Q: The target is a DUF952 domain-containing protein from Hymenobacter.

Target sequence: MQFYYRITEVKTWLTAQHTGFFASPDLVVTGFIHASPRHQVLTTANLYFPNESELLALEIDPVLLREAGVELELIWRGERQETFAHIFGAIPISAIRRVLELRRNAAGEFSIQTEPSG

Starting minibinder: MRELLERLLEDPEAVFDVLDELRRQGLSPEFIEAIFLEALGVSPEEIERLRRERGPSADERLARIREDLAIFLARGEAEANPNYPRD

A: Nothing here is measured; all structures and effects on binding are a model's predictions.

Q: The first variant makes the binder edits Arg2→Lys, Leu5→Ala and Ala78→Trp. Arg2 contacts target Val28 and Val29, Leu5 rests on Val28, and Ala78 grazes Tyr48. What is the verdict against its parent, the starting design?

A: Unfavourable; predicted binding drops sharply. No reliable pose emerges. Alanine may cover Val28 poorly, or tryptophan may crowd the interface.

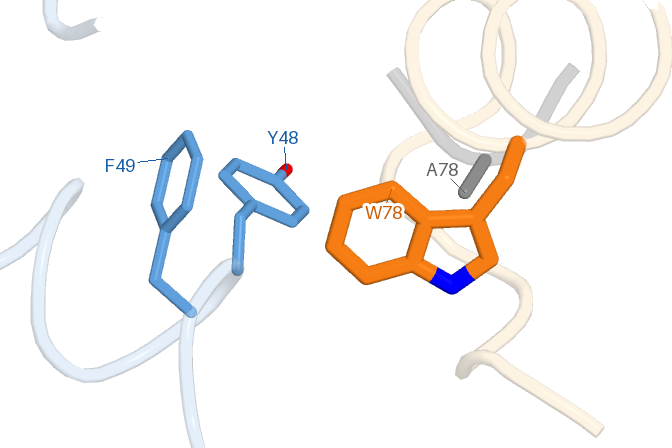
Ala78→Trp near target Tyr48 and Phe49, with the old side chain gray, the new one orange and target residues blue. These views use one predicted model apiece and draw its polar contacts as dashes; the text follows the consensus of the predictions, so the two can differ.

Q: Can Arg2→Trp, Glu30→Trp and Ile35→Phe out-bind the parent? Arg2 meets target Val28 and Val29, Glu30 lies against Phe21, and Ile35 brushes Ala23 and Val28.

A: No, the prediction falls far short. The binder has no clear placement, perhaps because three bulky rings cannot all fit.

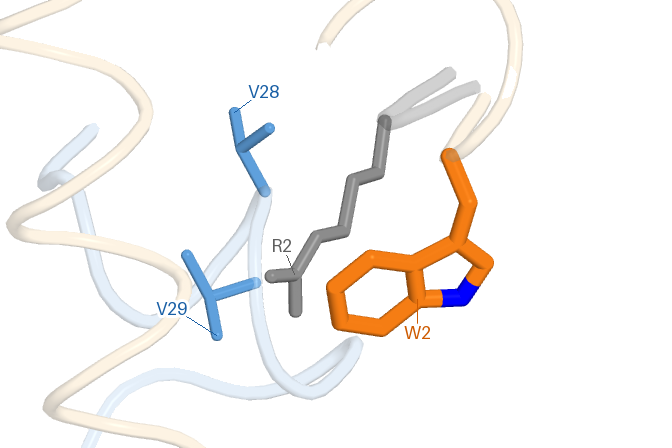
Arg2→Trp, overlaid on the parent's pose, near target Val28 and Val29.

Q: Binder Ala34 sits against target Thr19, while loop residues Asn81 and Tyr84 skim Tyr48. Does Ala34→Asn with Asn81→Leu and Tyr84→Phe gain or lose affinity?

A: It loses a great deal of predicted affinity, and its pose is uncertain. Asparagine may be too large and polar for alanine's spot, though the loop edits could also matter.

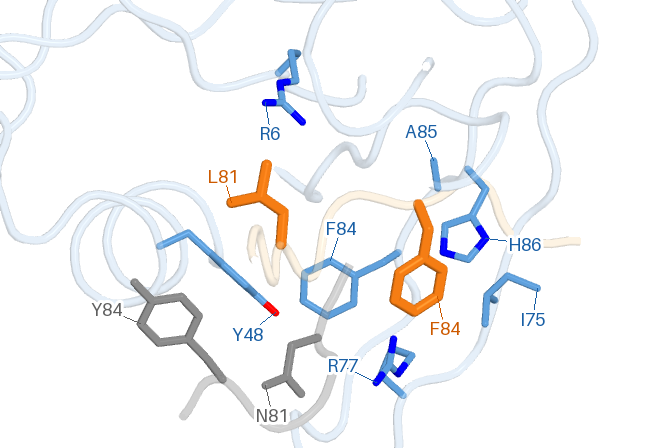
Asn81→Leu and Tyr84→Phe, overlaid on the parent's pose, with target residues including Tyr48 and Arg77.

Q: What is your verdict on Ile35→Asp, Glu38→Ile and Phe72→Leu? Ile35 grazes target Ala23 and Val28, Glu38 hydrogen-bonds to Thr12 and Thr15, and Phe72 covers Ser24, Pro25 and Val28.

A: Unfavourable; modelled binding falls steeply, with no dependable pose. Isoleucine cannot make glutamate's hydrogen bonds, leucine offers less surface than phenylalanine, and aspartate brings charge near nonpolar residues. Any could contribute.

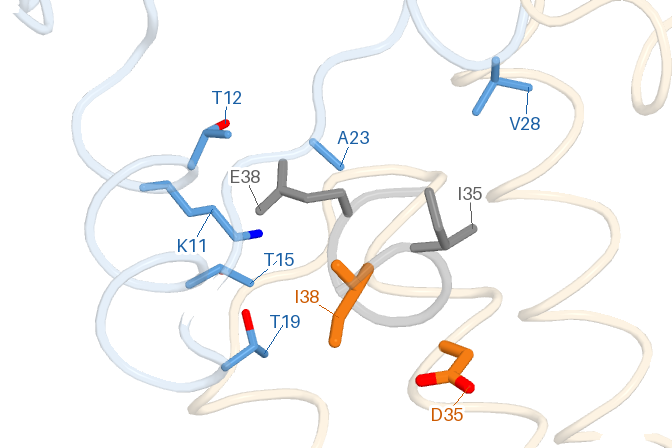
Glu38→Ile and Ile35→Asp, overlaid on the parent's pose, near target Thr12, Thr15, Ala23 and Val28.

Q: Can Leu5→Phe, Glu30→Gly and Glu79→Met beat the parent? Leu5 touches target Val28 and Glu30 touches Phe21. Binder Glu79 forms a salt bridge with target Arg6 but also presses against Asp26.

A: Yes, it is predicted to, and becomes the parent. Met79 lies on target Pro25 and Asp26; relieving repulsion between two acids may outweigh the lost salt bridge. Phe5 stays on Val28. Gly30 hardly reaches the target, but Ala34 now meets Phe21, Phe31 reaches Gly89, and Arg2 gains a backbone-to-backbone hydrogen bond with Val28.

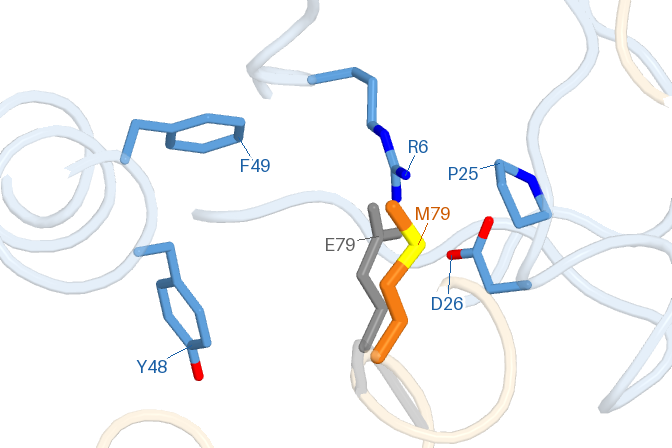
Glu79→Met near target Arg6, Pro25 and Asp26.

Q: Is affinity gained or lost with Gly30→Ser, Gly76→Val and Tyr84→Asp? Gly30 skims target Thr19 and Phe21, Gly76 skims Pro25, Asp26 and Val29, and Tyr84 has no lasting partner.

A: Much is lost in the prediction. The binder docks differently, with Val76 on target Asp26 and His34, Asp84 paired with Arg80, and Ser30 making no stable contact. The original fit may depend on glycine's small size.

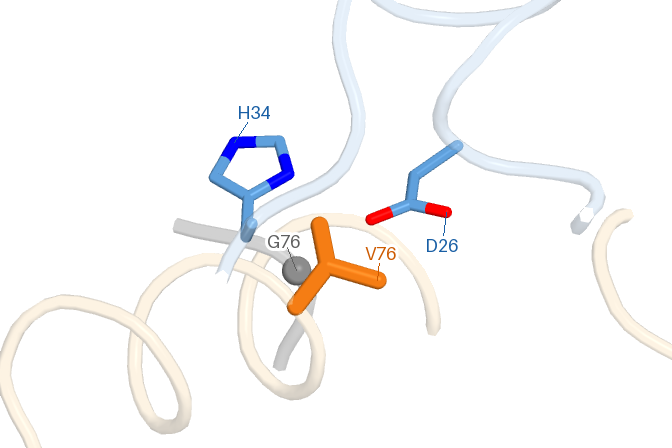
Gly76→Val near target Asp26 and His34, with the parent overlaid on the variant's pose.

Q: How do you judge Met1→Phe, Gly76→Asn and Pro85→Ile? Met1 rests on target Val28, Gly76 grazes Pro25, Asp26 and Val29, and Pro85 makes no regular contact.

A: Unfavourable; expected binding is far weaker, and the pose is unresolved. A second setback involving Gly76 suggests little room there, although neither variant changes it alone.

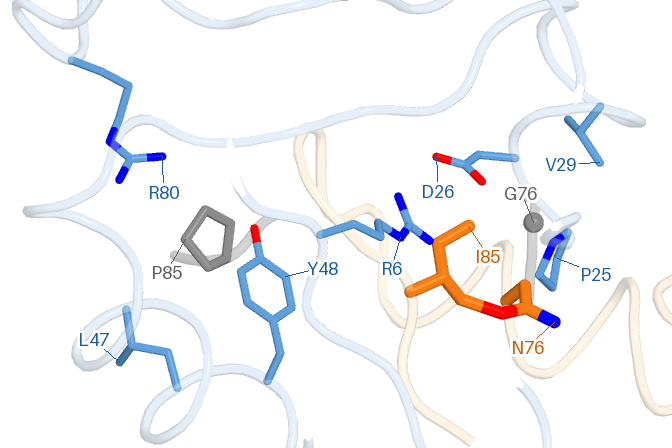
Pro85→Ile and Gly76→Asn, overlaid on the parent's pose, with target residues including Pro25, Asp26 and Tyr48.

Q: Can Arg2→Val, Phe5→Tyr and Phe31→Leu outdo the parent? Arg2 bonds to target Val28 through its backbone and touches Val29, Phe5 covers Val28, and Phe31 lies on Leu27, Gly89 and Ala90.

A: No, it is predicted to fall well short, without a trustworthy pose. Leucine may fill the ring's place poorly, and tyrosine brings a polar hydroxyl to a nonpolar contact.

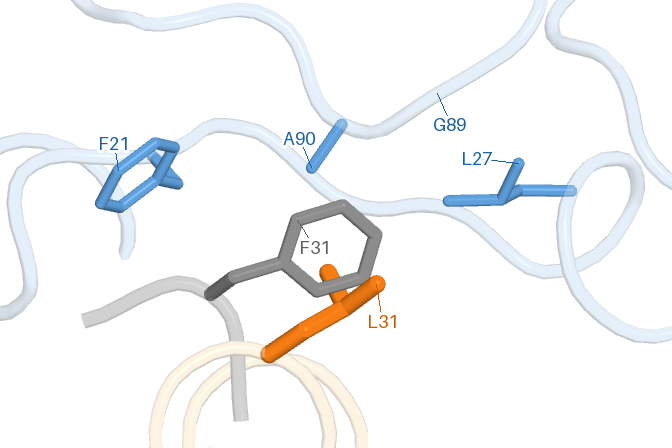
Phe31→Leu near target Phe21, Leu27, Gly89 and Ala90.

Q: Explain whether Arg2→Lys with Ile35→Leu gains or loses affinity. Arg2 holds target Val28 and Val29, while Ile35 only brushes Ala23, Leu27 and Val28.

A: It gains predicted affinity and is the new parent. Lys2 preserves arginine's contacts, and Leu35 settles against target Ala23. Leucine's shape and stronger helix preference may help. The result also suggests that Lys2 alone did not sink the first variant.

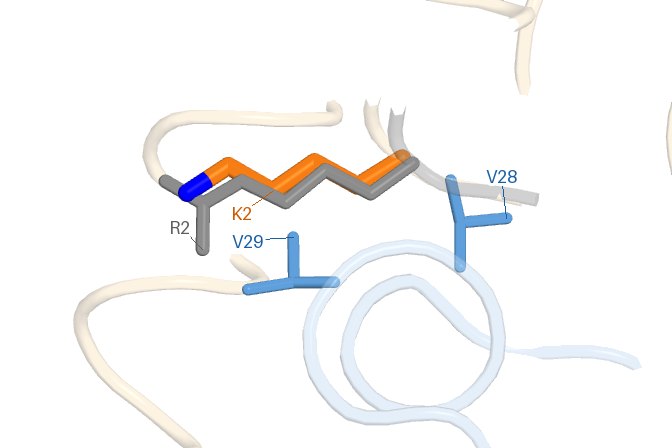
Arg2→Lys beside target Val28 and Val29.

Q: What verdict would you give Phe31→His and Leu37→Tyr? Phe31 now contacts target Phe21, Leu27, Gly89 and Ala90, and Leu37 rests on Thr15.

A: Unfavourable; predicted binding goes down. Tyr37 adds target Thr19, but His31 keeps only Phe21 and Ala90. The smaller, more polar ring probably suits this largely nonpolar patch less well.

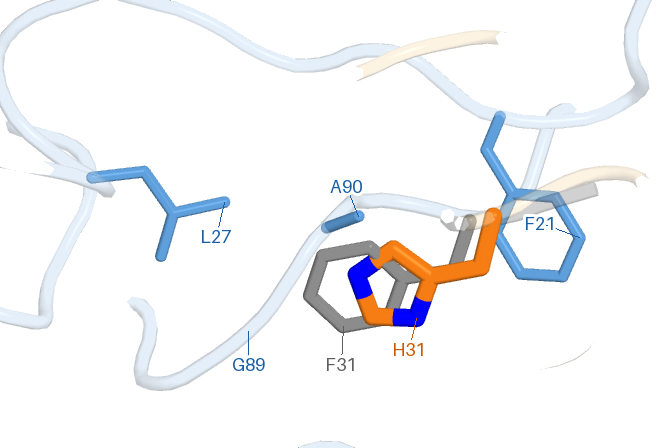
Phe31→His among target Phe21, Leu27, Gly89 and Ala90.

Q: Can Met1→Arg, Arg75→Thr and Pro85→Leu out-bind the parent? Met1 touches target Val28, Arg75 pairs with Glu9 and lies on Pro25, and Pro85 has no consistent partner.

A: No, it trails far behind in the prediction and finds no convincing pose. Threonine lacks arginine's reach, and Arg1 puts another charge beside a hydrophobic residue; either may hurt.

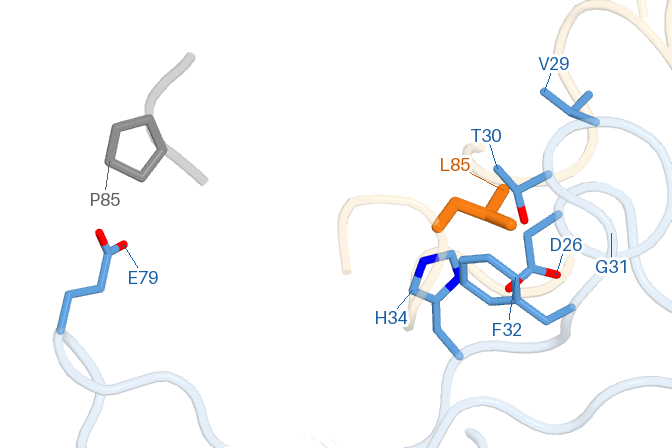
Pro85→Leu, overlaid on the parent's pose, with target residues including Val29, Thr30 and His34.

Q: Binder Glu33 hydrogen-bonds to target His18 and touches Thr19, Glu38 bonds to Thr12 and Thr15, and Phe72 covers Ser24, Pro25 and Val28. Do Glu33→Lys, Glu38→Lys and Phe72→Trp gain or lose affinity?

A: They lose heavily in modelled affinity. In a different pose, Lys33 has no stable partner, Lys38 grazes target Asn51, Ser53 and Glu54, and Trp72 meets Lys11. Lysine cannot accept hydrogen bonds as glutamate does, which may unseat this helix.

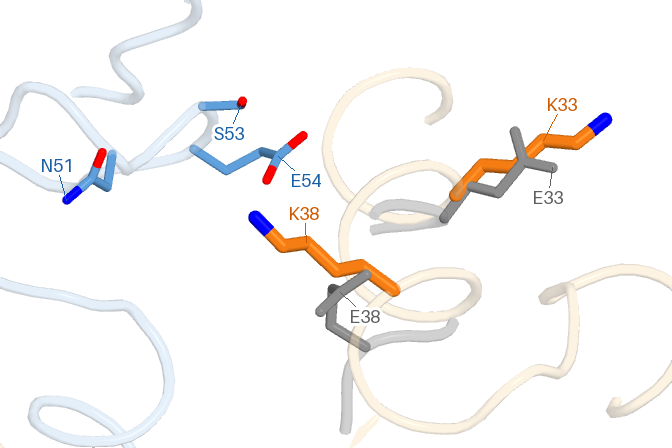
Glu38→Lys and Glu33→Lys with target Asn51, Ser53 and Glu54, the parent overlaid on the variant's pose.

Q: Your verdict on Phe5→Tyr, Glu33→Leu and Ala80→Arg? Phe5 sits on target Val28, Glu33 engages His18 and Thr19, and Ala80 skims Thr30 and His34.

A: Unfavourable; computed binding falls a long way. Tyr5 keeps target Val28 and Arg80 reaches Thr30, but the pose shifts and Leu35 leaves Ala23. Leu33 touches Thr19 without bonding to His18, one plausible cost.

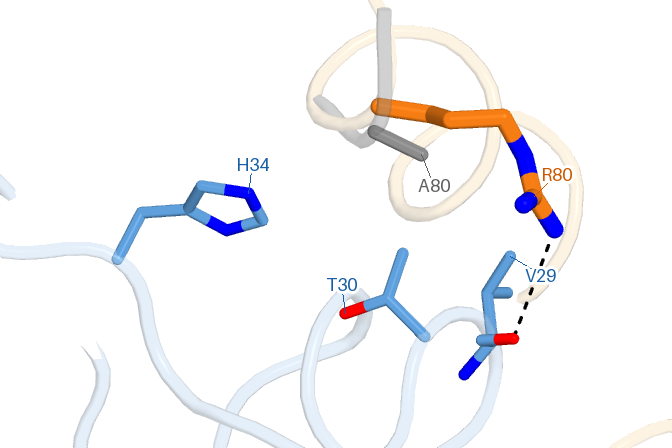
Ala80→Arg near target Val29, Thr30 and His34.

Q: Can Lys2→Ile, Arg75→Ser and Ala80→Phe surpass the parent? Lys2 holds target Val28 and Val29, Arg75 meets Glu9 and Pro25, and Ala80 brushes Thr30 and His34.

A: No, its predicted binding is much weaker. Ile2 keeps the backbone bond and Phe80 lies on target His34, but Ser75 loses Glu9 and scarcely reaches Pro25, while Leu35 leaves Ala23. The added nonpolar contact apparently cannot compensate.

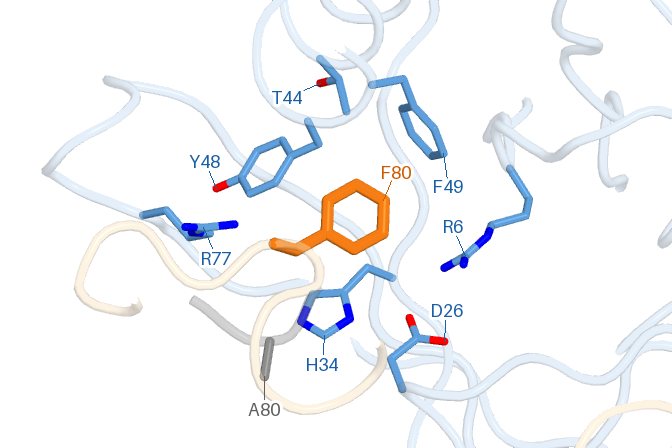
Ala80→Phe with target residues including His34 and Tyr48, the parent overlaid on the variant's pose.

Q: Is affinity gained or lost with Phe31→Tyr, Met79→Leu and Arg86→Pro? Phe31 contacts target Phe21, Leu27, Gly89 and Ala90, Met79 touches Pro25 and Asp26, and Arg86 has no lasting contact.

A: Predicted affinity is gained, making this the parent. Tyr31 gives up target Leu27 but hydrogen-bonds to the Ala90 backbone. Leu79 adds Tyr48 and Phe49, and Pro86 stays unengaged. Leu35 leaves Ala23, and Arg75 trades its Glu9 salt bridge for Phe49 and the Tyr48 backbone. The new hydrogen bonds and aromatic contacts probably outweigh those losses.

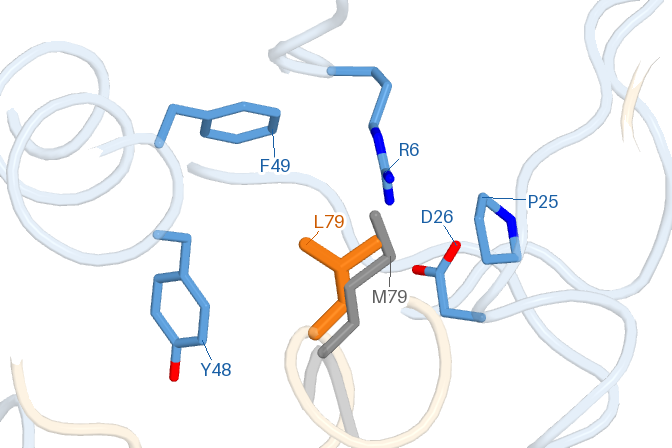
Met79→Leu near target Pro25, Asp26, Tyr48 and Phe49.

Q: How do you rate Lys2→His, Arg75→Leu and Pro82→His? Lys2 holds target Val28 and Val29, Arg75 engages Pro25, Tyr48 and Phe49, and Pro82 touches the target's Glu79.

A: Unfavourable; expected binding goes down. His2 adds a hydrogen bond to the target's Val29 backbone and His82 bonds to Tyr48, but Leu75 keeps only Pro25. The pose shifts, Leu79 loses Tyr48 and Phe49, and Asn81 loses its Tyr48 bond. Arg75 may help hold these contacts together.

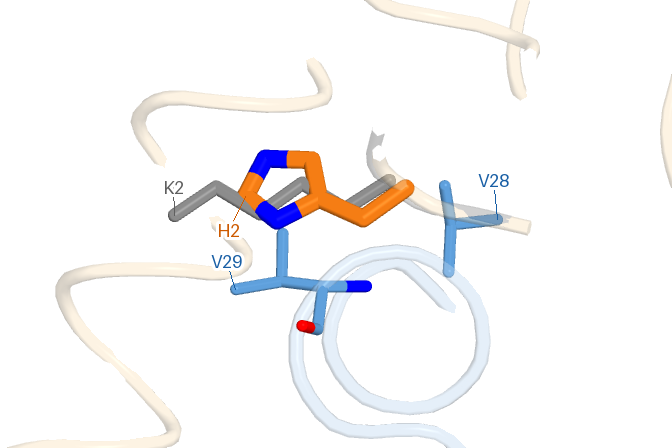
Lys2→His beside target Val28 and Val29.

Q: Can Glu38→Leu with Glu77→Trp out-bind the parent? Glu38 hydrogen-bonds to target Thr12 and Thr15, and Glu77 rests on Val29.

A: No, the prediction falls short. Trp77 still touches only target Val29, while Leu38 lies on Thr12 and Ala23. Nonpolar contact seems a poor substitute for bonding to the threonines.

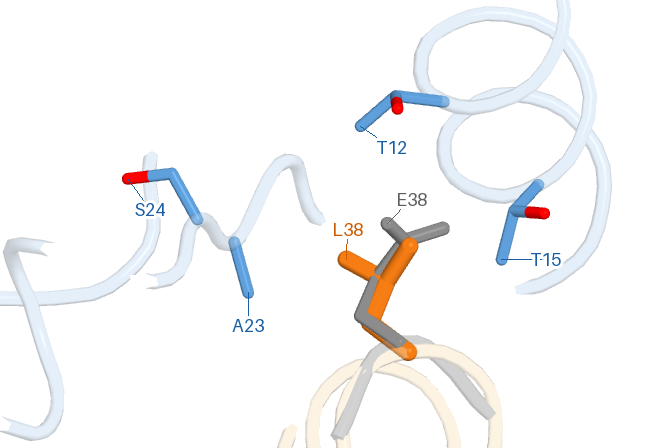
Glu38→Leu near target Thr12, Thr15 and Ala23.

Q: Leu37 touches target Thr15, Pro82 the target's Glu79, and Tyr84 now rests on Tyr48. Do Leu37→Tyr, Pro82→Arg and Tyr84→Val gain or lose affinity?

A: They lose predicted affinity. Tyr37 adds target Thr19 and Arg82 bonds to Tyr48 through its backbone, but Val84 only grazes Tyr48. Arg75 and Leu79 also lose Tyr48, and Arg75 leaves Phe49. As with His82, replacing the rigid proline may rearrange the loop at its neighbours' expense.

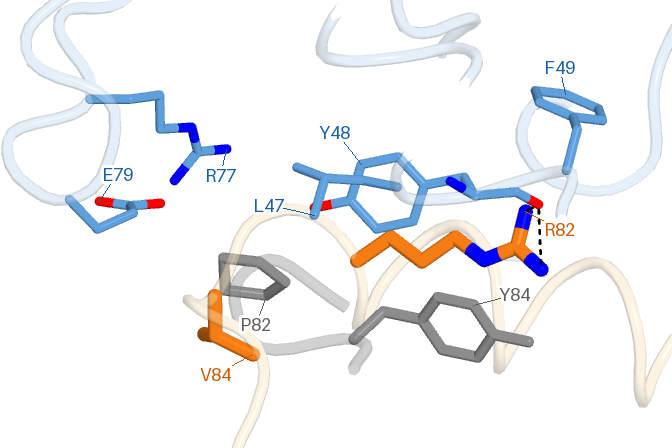
Pro82→Arg and Tyr84→Val near target Tyr48, Phe49 and Glu79.

Q: Which design is best overall?

A: The one carrying Arg2→Lys, Leu5→Phe, Glu30→Gly, Phe31→Tyr, Ile35→Leu, Glu79→Leu and Arg86→Pro. It is predicted to bind far better than the start, with a confidently modelled interface.

Final sequence: MKELFERLLEDPEAVFDVLDELRRQGLSPGYIEALFLEALGVSPEEIERLRRERGPSADERLARIREDLAIFLARGEALANPNYPPD

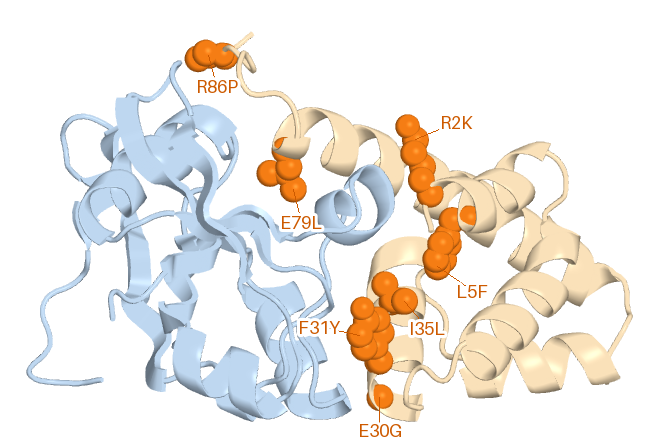
The final complex, target pale blue and binder pale orange, with side chains that differ from the start as orange spheres.

Q: What does this target want from a binder?

A: The predictions favour nonpolar cover for target Val28 from Met1, Phe5 and Phe72, with Lys2 bonding through its backbone. They favour a ring at binder position 31 against target Phe21, Gly89 and Ala90, preferably tyrosine, and hydrogen-bond acceptors, Glu33 and Glu38, facing His18, Thr12 and Thr15. Around target Pro25, Asp26, Tyr48 and Phe49, they favour a long Arg75 and an uncharged Leu79, supported by Asn81, Pro82 and Tyr84.

They disfavour an acid beside target Asp26, larger residues at binder positions 30, 34, 76 and 80, shortening Arg75, and making Glu33 or Glu38 basic or nonpolar. Every variant combines edits, so these preferences for single positions remain inferences.